The starting design is a nanobody modelled against a bacterial GIY-YIG domain-containing protein, which it holds mainly through its CDR2 and CDR3 loops.

Target sequence: MAWTYILECSDGSFYTGSTALDDVEARVWQHNNDPDRGANFTRKRRPVHLAYAEQFDRIDDAFAREKQIQGWSRAKKLALIHHRGEDLPALAHPKPVAGEPS

Starting nanobody: EVQLVESGGGLVQPGGSLRLSCAASGFTFSSYKMGWFRQAPGQEREFVALIYSKYPGTDYSDSAKGRFTISRDNAKNTVYLQMNSLKPEDTGVYFCAAYGVIRRGRVLYPQSYWGQGTQVTVSS

The predicted pose of the binder on its target:
Amino acid sequence: MAWTYILECSDGSFYTGSTALDDVEARVWQHNNDPDRGANFTRKRRPVHLAYAEQFDRIDDAFAREKQIQGWSRAKKLALIHHRGEDLPALAHPKPVAGEPS
Amino acid sequence: EVQLVESGGGLVQPGGSLRLSCAASGFTFSSYKMGWFRQAPGQEREFVALIYSKYPGTDYSDSAKGRFTISRDNAKNTVYLQMNSLKPEDTGVYFCAAYGVIRRGRVLYPQSYWGQGTQVTVSS
Repeated sequence: MAWTYILECSDGSFYTGSTALDDVEARVWQHNNDPDRGANFTRKRRPVHLAYAEQFDRIDDAFAREKQIQGWSRAKKLALIHHRGEDLPALAHPKPVAGEPS
Repeated sequence: EVQLVESGGGLVQPGGSLRLSCAASGFTFSSYKMGWFRQAPGQEREFVALIYSKYPGTDYSDSAKGRFTISRDNAKNTVYLQMNSLKPEDTGVYFCAAYGVIRRGRVLYPQSYWGQGTQVTVSS
């Protein structure tokens, strides 16, 4: 079991990550509280909050999804976070990597 | 129906103490992290304190550290804020908040609930 997640940081920025932890909220706790297991980006922008999490069977798939979302504009990330399902299929399945850095 | 009901506010002199309570119903209290926020007139709502549920820990704003203590009683579905050494700048409406997640298929979305607030006034 694995997760792809988006955190909203204290300055309003977004952080995208993935984890093999069974409980994604444990990873959020680490970002806010653990001196070693967080990330430099989020450590400097605490507190952070879970904005979105998506479950996968395999960490490789969660990591691929993480890299996909990291390439998205802020507008596409916001659409995902706000449950814009009719918008998300169009935004979430563009031509894969065509002309887009990943 | 989710309800968060704050109580314990009032008028107190500088240097005094108050204990706020927030009684929760309509959700699994022990699964939610709980917090206190405050708002003075004409100001944005600001963070005061947070207590985790599944994992140990509390967080405090710089202004609350050393003076305020957040605690929870899962048997009573209640979160508390003990406020000591109160100052006029602590005046405001204090809101209880609950933070958790809701699962829809393979996706988790954040879920939050807010109380109506309780007035705290620190004045001589």

Numbering is sequential along each chain and follows no antibody scheme. CDR2 sits against the target helix bearing E25, A26, W29 and N33. CDR3 runs along the target strand from A51 to Q55, pairing with its backbone. Every structure here is a model, and each gain, loss or tie is calculated rather than measured.

## Step 1: R103->L

Problem: What happens when this CDR3 arginine becomes a hydrophobic leucine?

Solution: The variant underperforms the starting design in silico. Leucine rests against target W3 but gives up arginine's hydrogen bond to target Q55. The binder shifts, its Y52 leaving target W29 and N33 and its V101 leaving target E25.

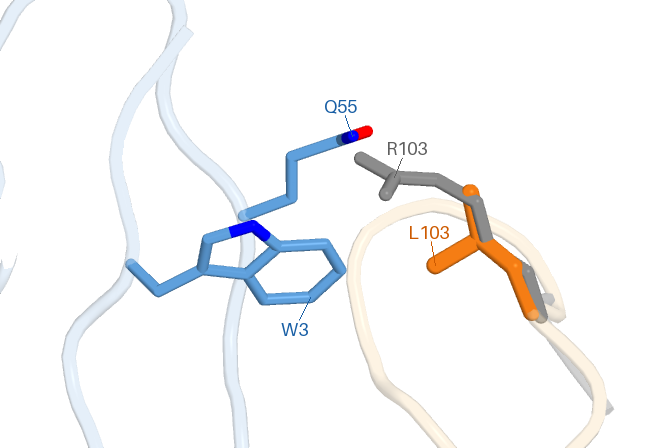
R103->L is shown with target W3 and Q55, with the old side chain gray, the new one orange and target residues blue. Dashes in these pictures mark polar contacts in a single prediction; the discussion ignores those that don't recur across predictions.

## Step 2: Y55->F

Problem: How does the starting design fare without this CDR2 tyrosine's hydroxyl?

Solution: A weaker binder is expected. The ring keeps target A26 and W29 and adds E25, but the hydrogen bond to target D23 goes. The pose also moves. Binder K33 gains a salt bridge to target E25, while binder V101 leaves that residue, and binder Y52 and P56 lose their hydrogen bonds to the helix. These wider losses may matter more than the hydroxyl itself.

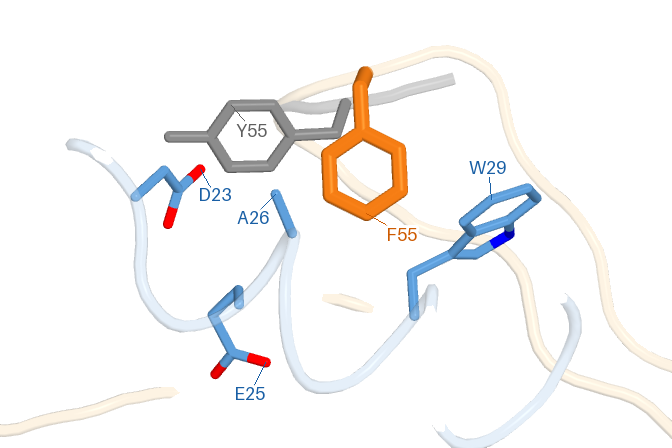
Y55->F appears beside target D23, E25, A26 and W29.

## Step 3: K33->T

Problem: What does a short, neutral threonine do in place of this CDR1 lysine?

Solution: It underperforms by a wide margin in silico, and the binder cannot be placed reliably. The lysine only grazes target H49, so its contacts do not explain the size of the loss.

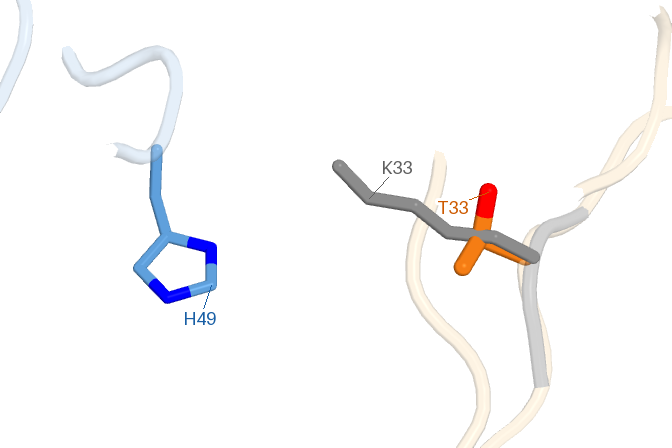
K33->T is overlaid on the earlier pose near target H49.

## Step 4: P56->Y

Problem: How does CDR2 respond when proline gives way to tyrosine?

Solution: Predicted binding is much weaker, with no dependable pose. The backbone of binder P56 hydrogen-bonds to target W29, and proline's rigid ring may set the loop shape that allows this.

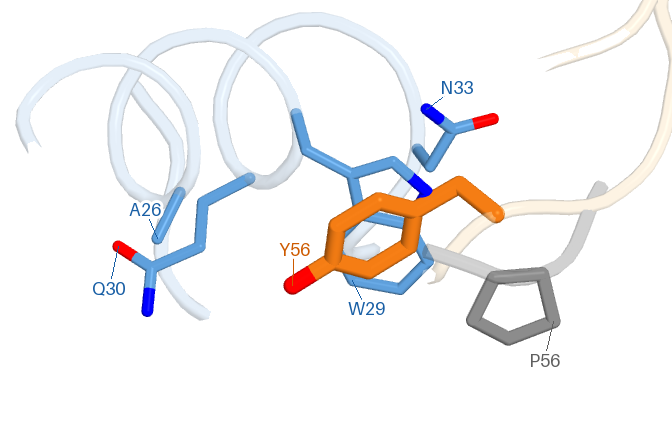
P56->Y is overlaid on the earlier pose with target A26, W29, Q30 and N33.

## Step 5: R103->K

Problem: What if CDR3 keeps this positive charge but carries it on lysine?

Solution: The replacement underperforms in silico. Lysine still hydrogen-bonds to target Q55, yet the binder settles differently. Arginine's reach and flat, branched tip may contribute something that charge alone does not.

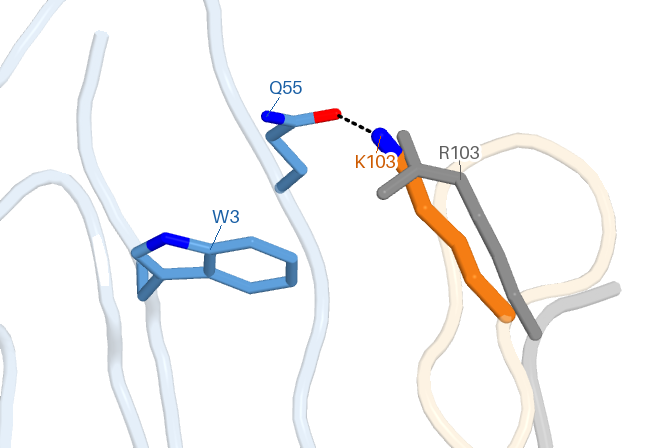
R103->K is drawn with target W3 and Q55.

## Step 6: P56->G

Problem: How does glycine, the smallest residue, compare with the CDR2 proline?

Solution: It is expected to give a weaker binder, though the drop is smaller than with tyrosine. Placement becomes uncertain, and with it the backbone bond to target W29. Losses with both a large and a tiny residue suggest that proline's constraint is what counts.

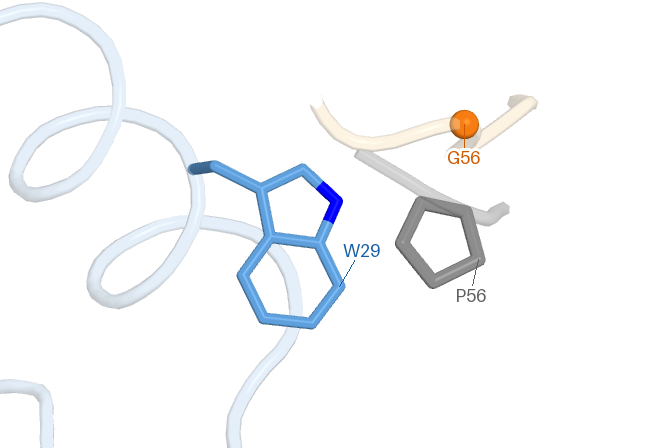
P56->G is seen next to target W29.

## Step 7: R103->H

Problem: What follows from putting a histidine ring at this CDR3 position?

Solution: The design underperforms heavily in silico and finds no trustworthy pose. Shorter than arginine and mostly uncharged, histidine may be unable to reproduce its interaction with target Q55.

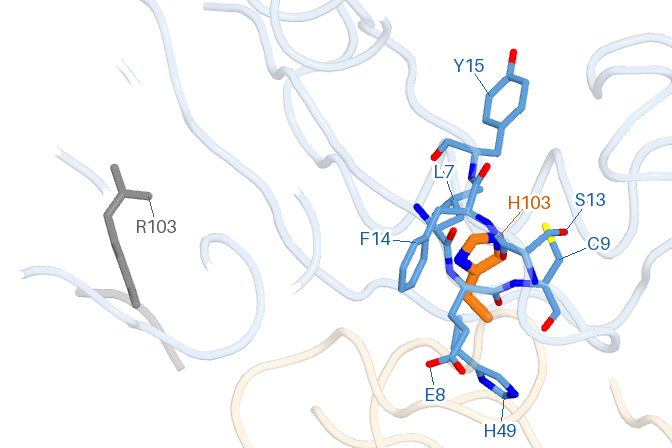
R103->H is overlaid on the earlier pose, with target residues including E8, F14, Y15 and H49.

## Step 8: Y52->V

Problem: What is the effect of shrinking this CDR2 tyrosine to valine?

Solution: A far weaker binder is expected, with no settled position on the target. Binder Y52 lies against target W29 and hydrogen-bonds to target N33. Valine has neither ring nor hydroxyl, so it probably fills neither role.

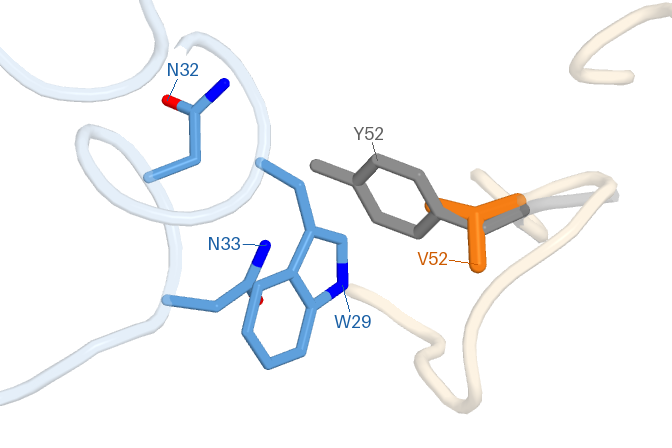
Binder Y52->V is overlaid on the earlier pose with target W29, N32 and N33.

## Step 9: P110->R

Problem: How does a long, charged arginine fare in place of the CDR3 proline?

Solution: It underperforms in silico despite added contacts. Arginine keeps proline's packing against target A51, adds a backbone hydrogen bond there and forms a salt bridge with target E8. As the pose moves, binder Y52 bonds to target N32 and binder Y55 meets target E25. The contacts do not account for the loss, which may reflect a less rigid loop.

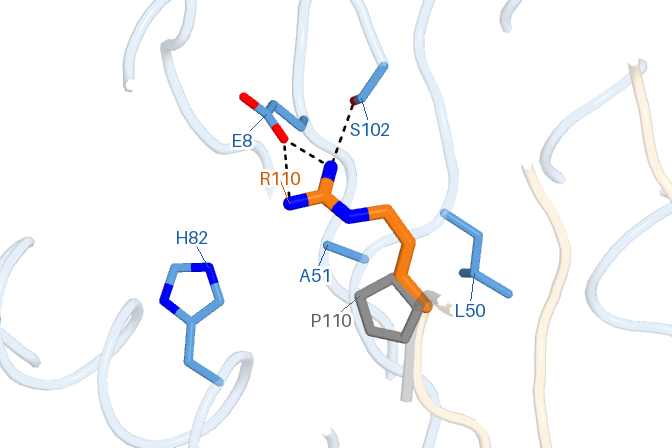
P110->R is shown among target E8, L50, A51, H82 and S102.

## Step 10: R103->N

Problem: What does asparagine, a short polar residue, do at this CDR3 site?

Solution: Binding is predicted to weaken. The bond to target Q55 disappears, and asparagine finds no lasting partner. In the altered pose, binder R106 also loses a hydrogen bond to the backbone of target Q55.

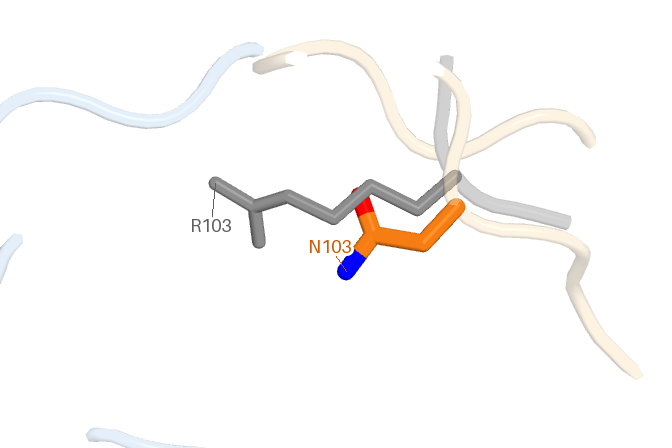
R103->N is shown with no target residue near enough to draw.

## Step 11: V107->I

Problem: Does an extra carbon on this CDR3 side chain matter?

Solution: The variant performs about the same in silico and is not kept. Both side chains lie against target Y52. The binder moves, gaining packing between its P56 and target W29 but losing hydrogen bonds from its Y52 to target N33 and from its R106 to the target Q55 backbone. These changes may offset each other.

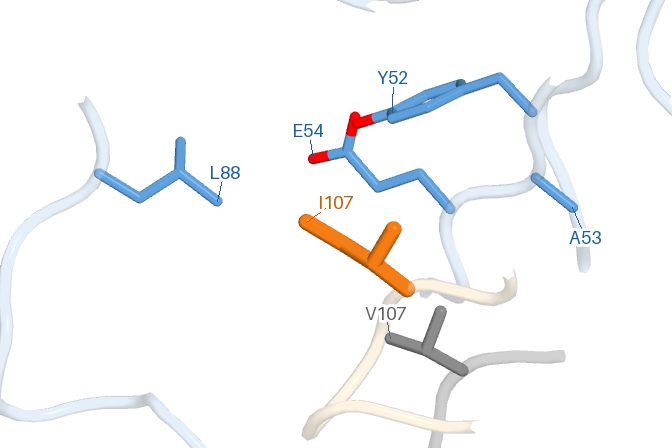
V107->I appears with target Y52, A53, E54 and L88.

## Step 12: Q111->S

Problem: What comes of shortening this glutamine, late in CDR3, to serine?

Solution: Expected binding is essentially unchanged, so glutamine stays. Neither residue touches the target consistently, which may explain the tie, although the pose shifts and binder R106 loses a bond to the target Q55 backbone.

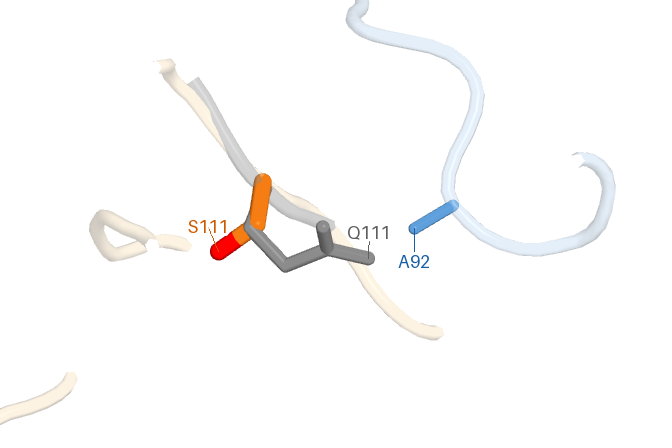
Q111->S is drawn with target A92.

## Step 13: Y109->F

Problem: What happens when this CDR3 tyrosine loses its hydroxyl?

Solution: The designs are about level in silico, and the starting design remains the best design so far. The ring stays against target Y52 and trades target H83 for R84, suggesting that the hydroxyl adds little in this setting.

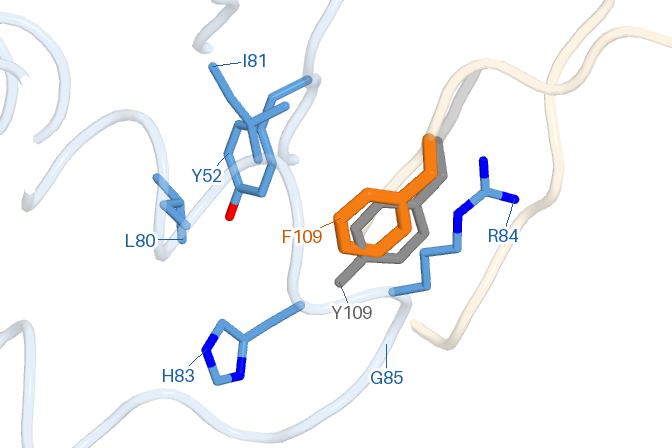
Y109->F is shown among target Y52, L80, I81, H83, R84 and G85.

## Step 14: L108->D

Problem: How does an aspartate compare with this CDR3 leucine?

Solution: It underperforms severely in silico, leaving no reliable pose. Leucine covers target W3 while its backbone pairs with target A53. Burying a negative charge beside tryptophan is probably costly and may disrupt that pairing too.

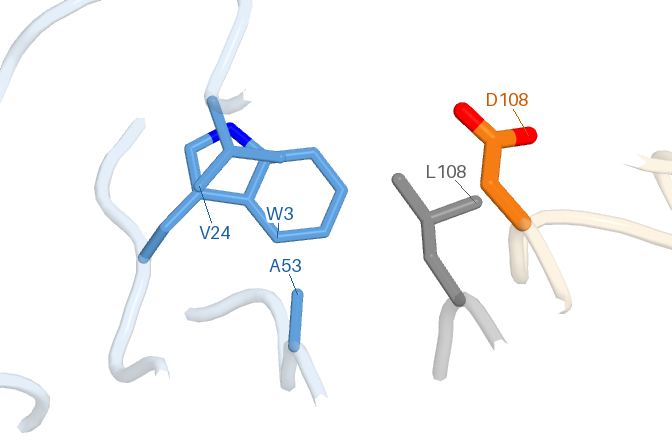
L108->D is overlaid on the earlier pose with target W3, V24 and A53.

## Step 15: Y99->R

Problem: What does exchanging tyrosine for arginine at the base of CDR3 do?

Solution: The variant outperforms the starting design in silico and becomes the best design so far. Tyrosine has no consistent partner, whereas arginine lies against target H49 and E100 and hydrogen-bonds to the backbone of target L50. Its length and charge plausibly suit a site offering a backbone carbonyl and a nearby acid. Binder Y55 also gains packing with target E25 and a bond to the target A26 backbone.

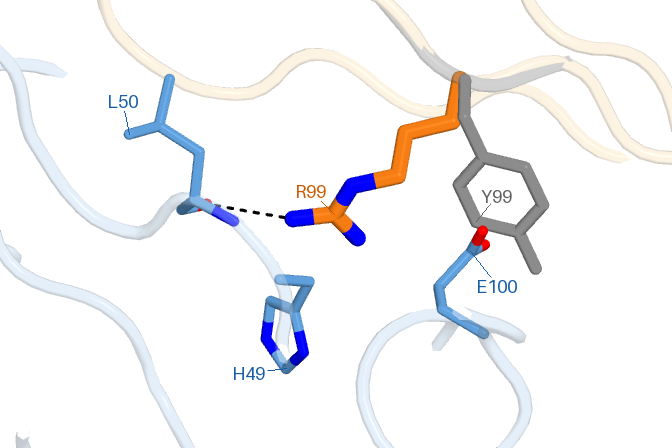
Y99->R appears with target H49, L50 and E100.

## Step 16: Y55->F

Problem: With binder R99 in place, how does phenylalanine fare at this CDR2 position?

Solution: It is expected to give a stronger binder, and this becomes the best design so far. The ring keeps its packing on target E25, A26 and W29 while the hydrogen bonds to target D23 and A26 vanish, so the contacts alone do not explain the gain. Unlike in step 2, the pose holds. Only Y99->R distinguishes the two backgrounds, which suggests that arginine anchors the binder enough for the more hydrophobic ring to pay off.

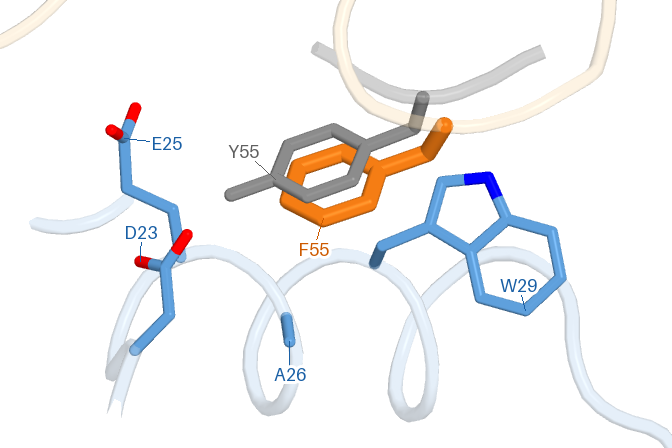
Y55->F is drawn with target D23, E25, A26 and W29.

## Step 17: G100->P

Problem: What if the CDR3 glycine beside R99 becomes proline?

Solution: Predicted binding falls far below that of the best design so far, and no convincing pose emerges. Glycine only brushes target E25, so the likelier cause is a backbone shape that proline cannot adopt.

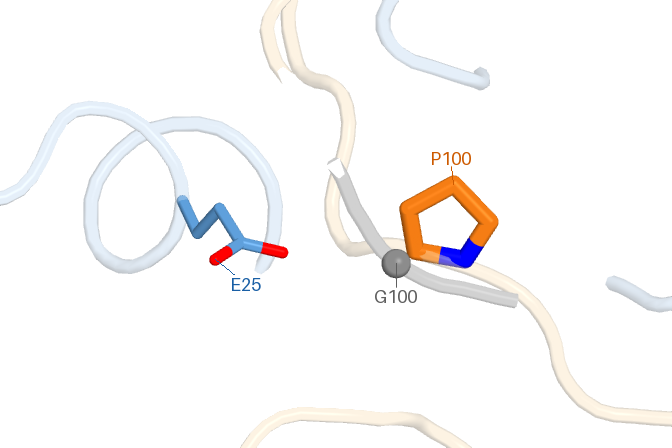
G100->P is overlaid on the earlier pose near target E25.

## Step 18: P110->L

Problem: How does hydrophobic leucine compare with the CDR3 proline?

Solution: It greatly underperforms the best design so far in silico and cannot be positioned with confidence. In that design, proline nestles against target L50 and A51, and its backbone hydrogen-bonds to target R84. Since arginine also loses here, proline's compact, rigid ring seems to be the useful feature.

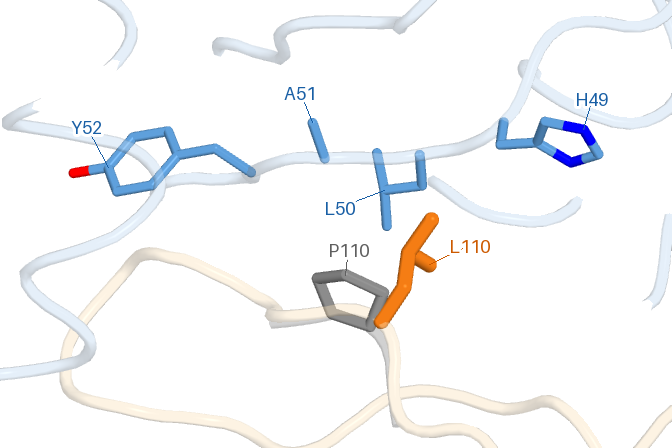
P110->L is overlaid on the earlier pose with target H49, L50, A51 and Y52.

## What this target wants

The best design overall carries Y55->F/Y99->R. It is expected to be a much stronger binder than the starting design, and its interface is modelled with confidence.

Final nanobody: EVQLVESGGGLVQPGGSLRLSCAASGFTFSSYKMGWFRQAPGQEREFVALIYSKFPGTDYSDSAKGRFTISRDNAKNTVYLQMNSLKPEDTGVYFCAARGVIRRGRVLYPQSYWGQGTQVTVSS

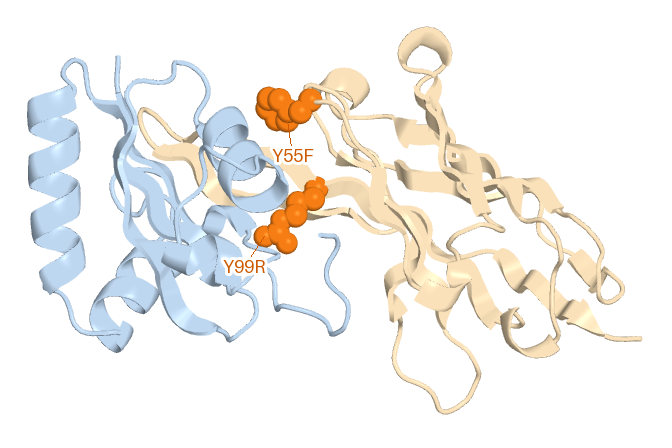
The final complex shows the target in pale blue and the binder in pale orange, with the Y55->F/Y99->R side chains as orange spheres.

Against the target helix around W29, the predictions favor an aromatic, constrained CDR2: tyrosine at 52, proline at 56 and, once R99 is present, phenylalanine at 55. Binder K54 supplies a positive charge for target D23 and E25.

Along the target strands, they favor arginine at binder positions 99 and 103, a hydrophobic leucine at 108 and proline at 110. Binder R106 pairs with the backbone of target Q55 and forms a salt bridge with target D57. Binder positions 107 and 109 cover target Y52 and tolerate conservative replacements in the starting design. In the final model, the target's tail, from V97 to S102, also rests against binder K33 and framework residues F37 and W114.

The predictions argue against an acid at binder position 108, shorter side chains at 33, 52 or 103, and replacing P56, G100 or P110, which probably shape the loops. They favor preserving those shapes over simply adding contacts.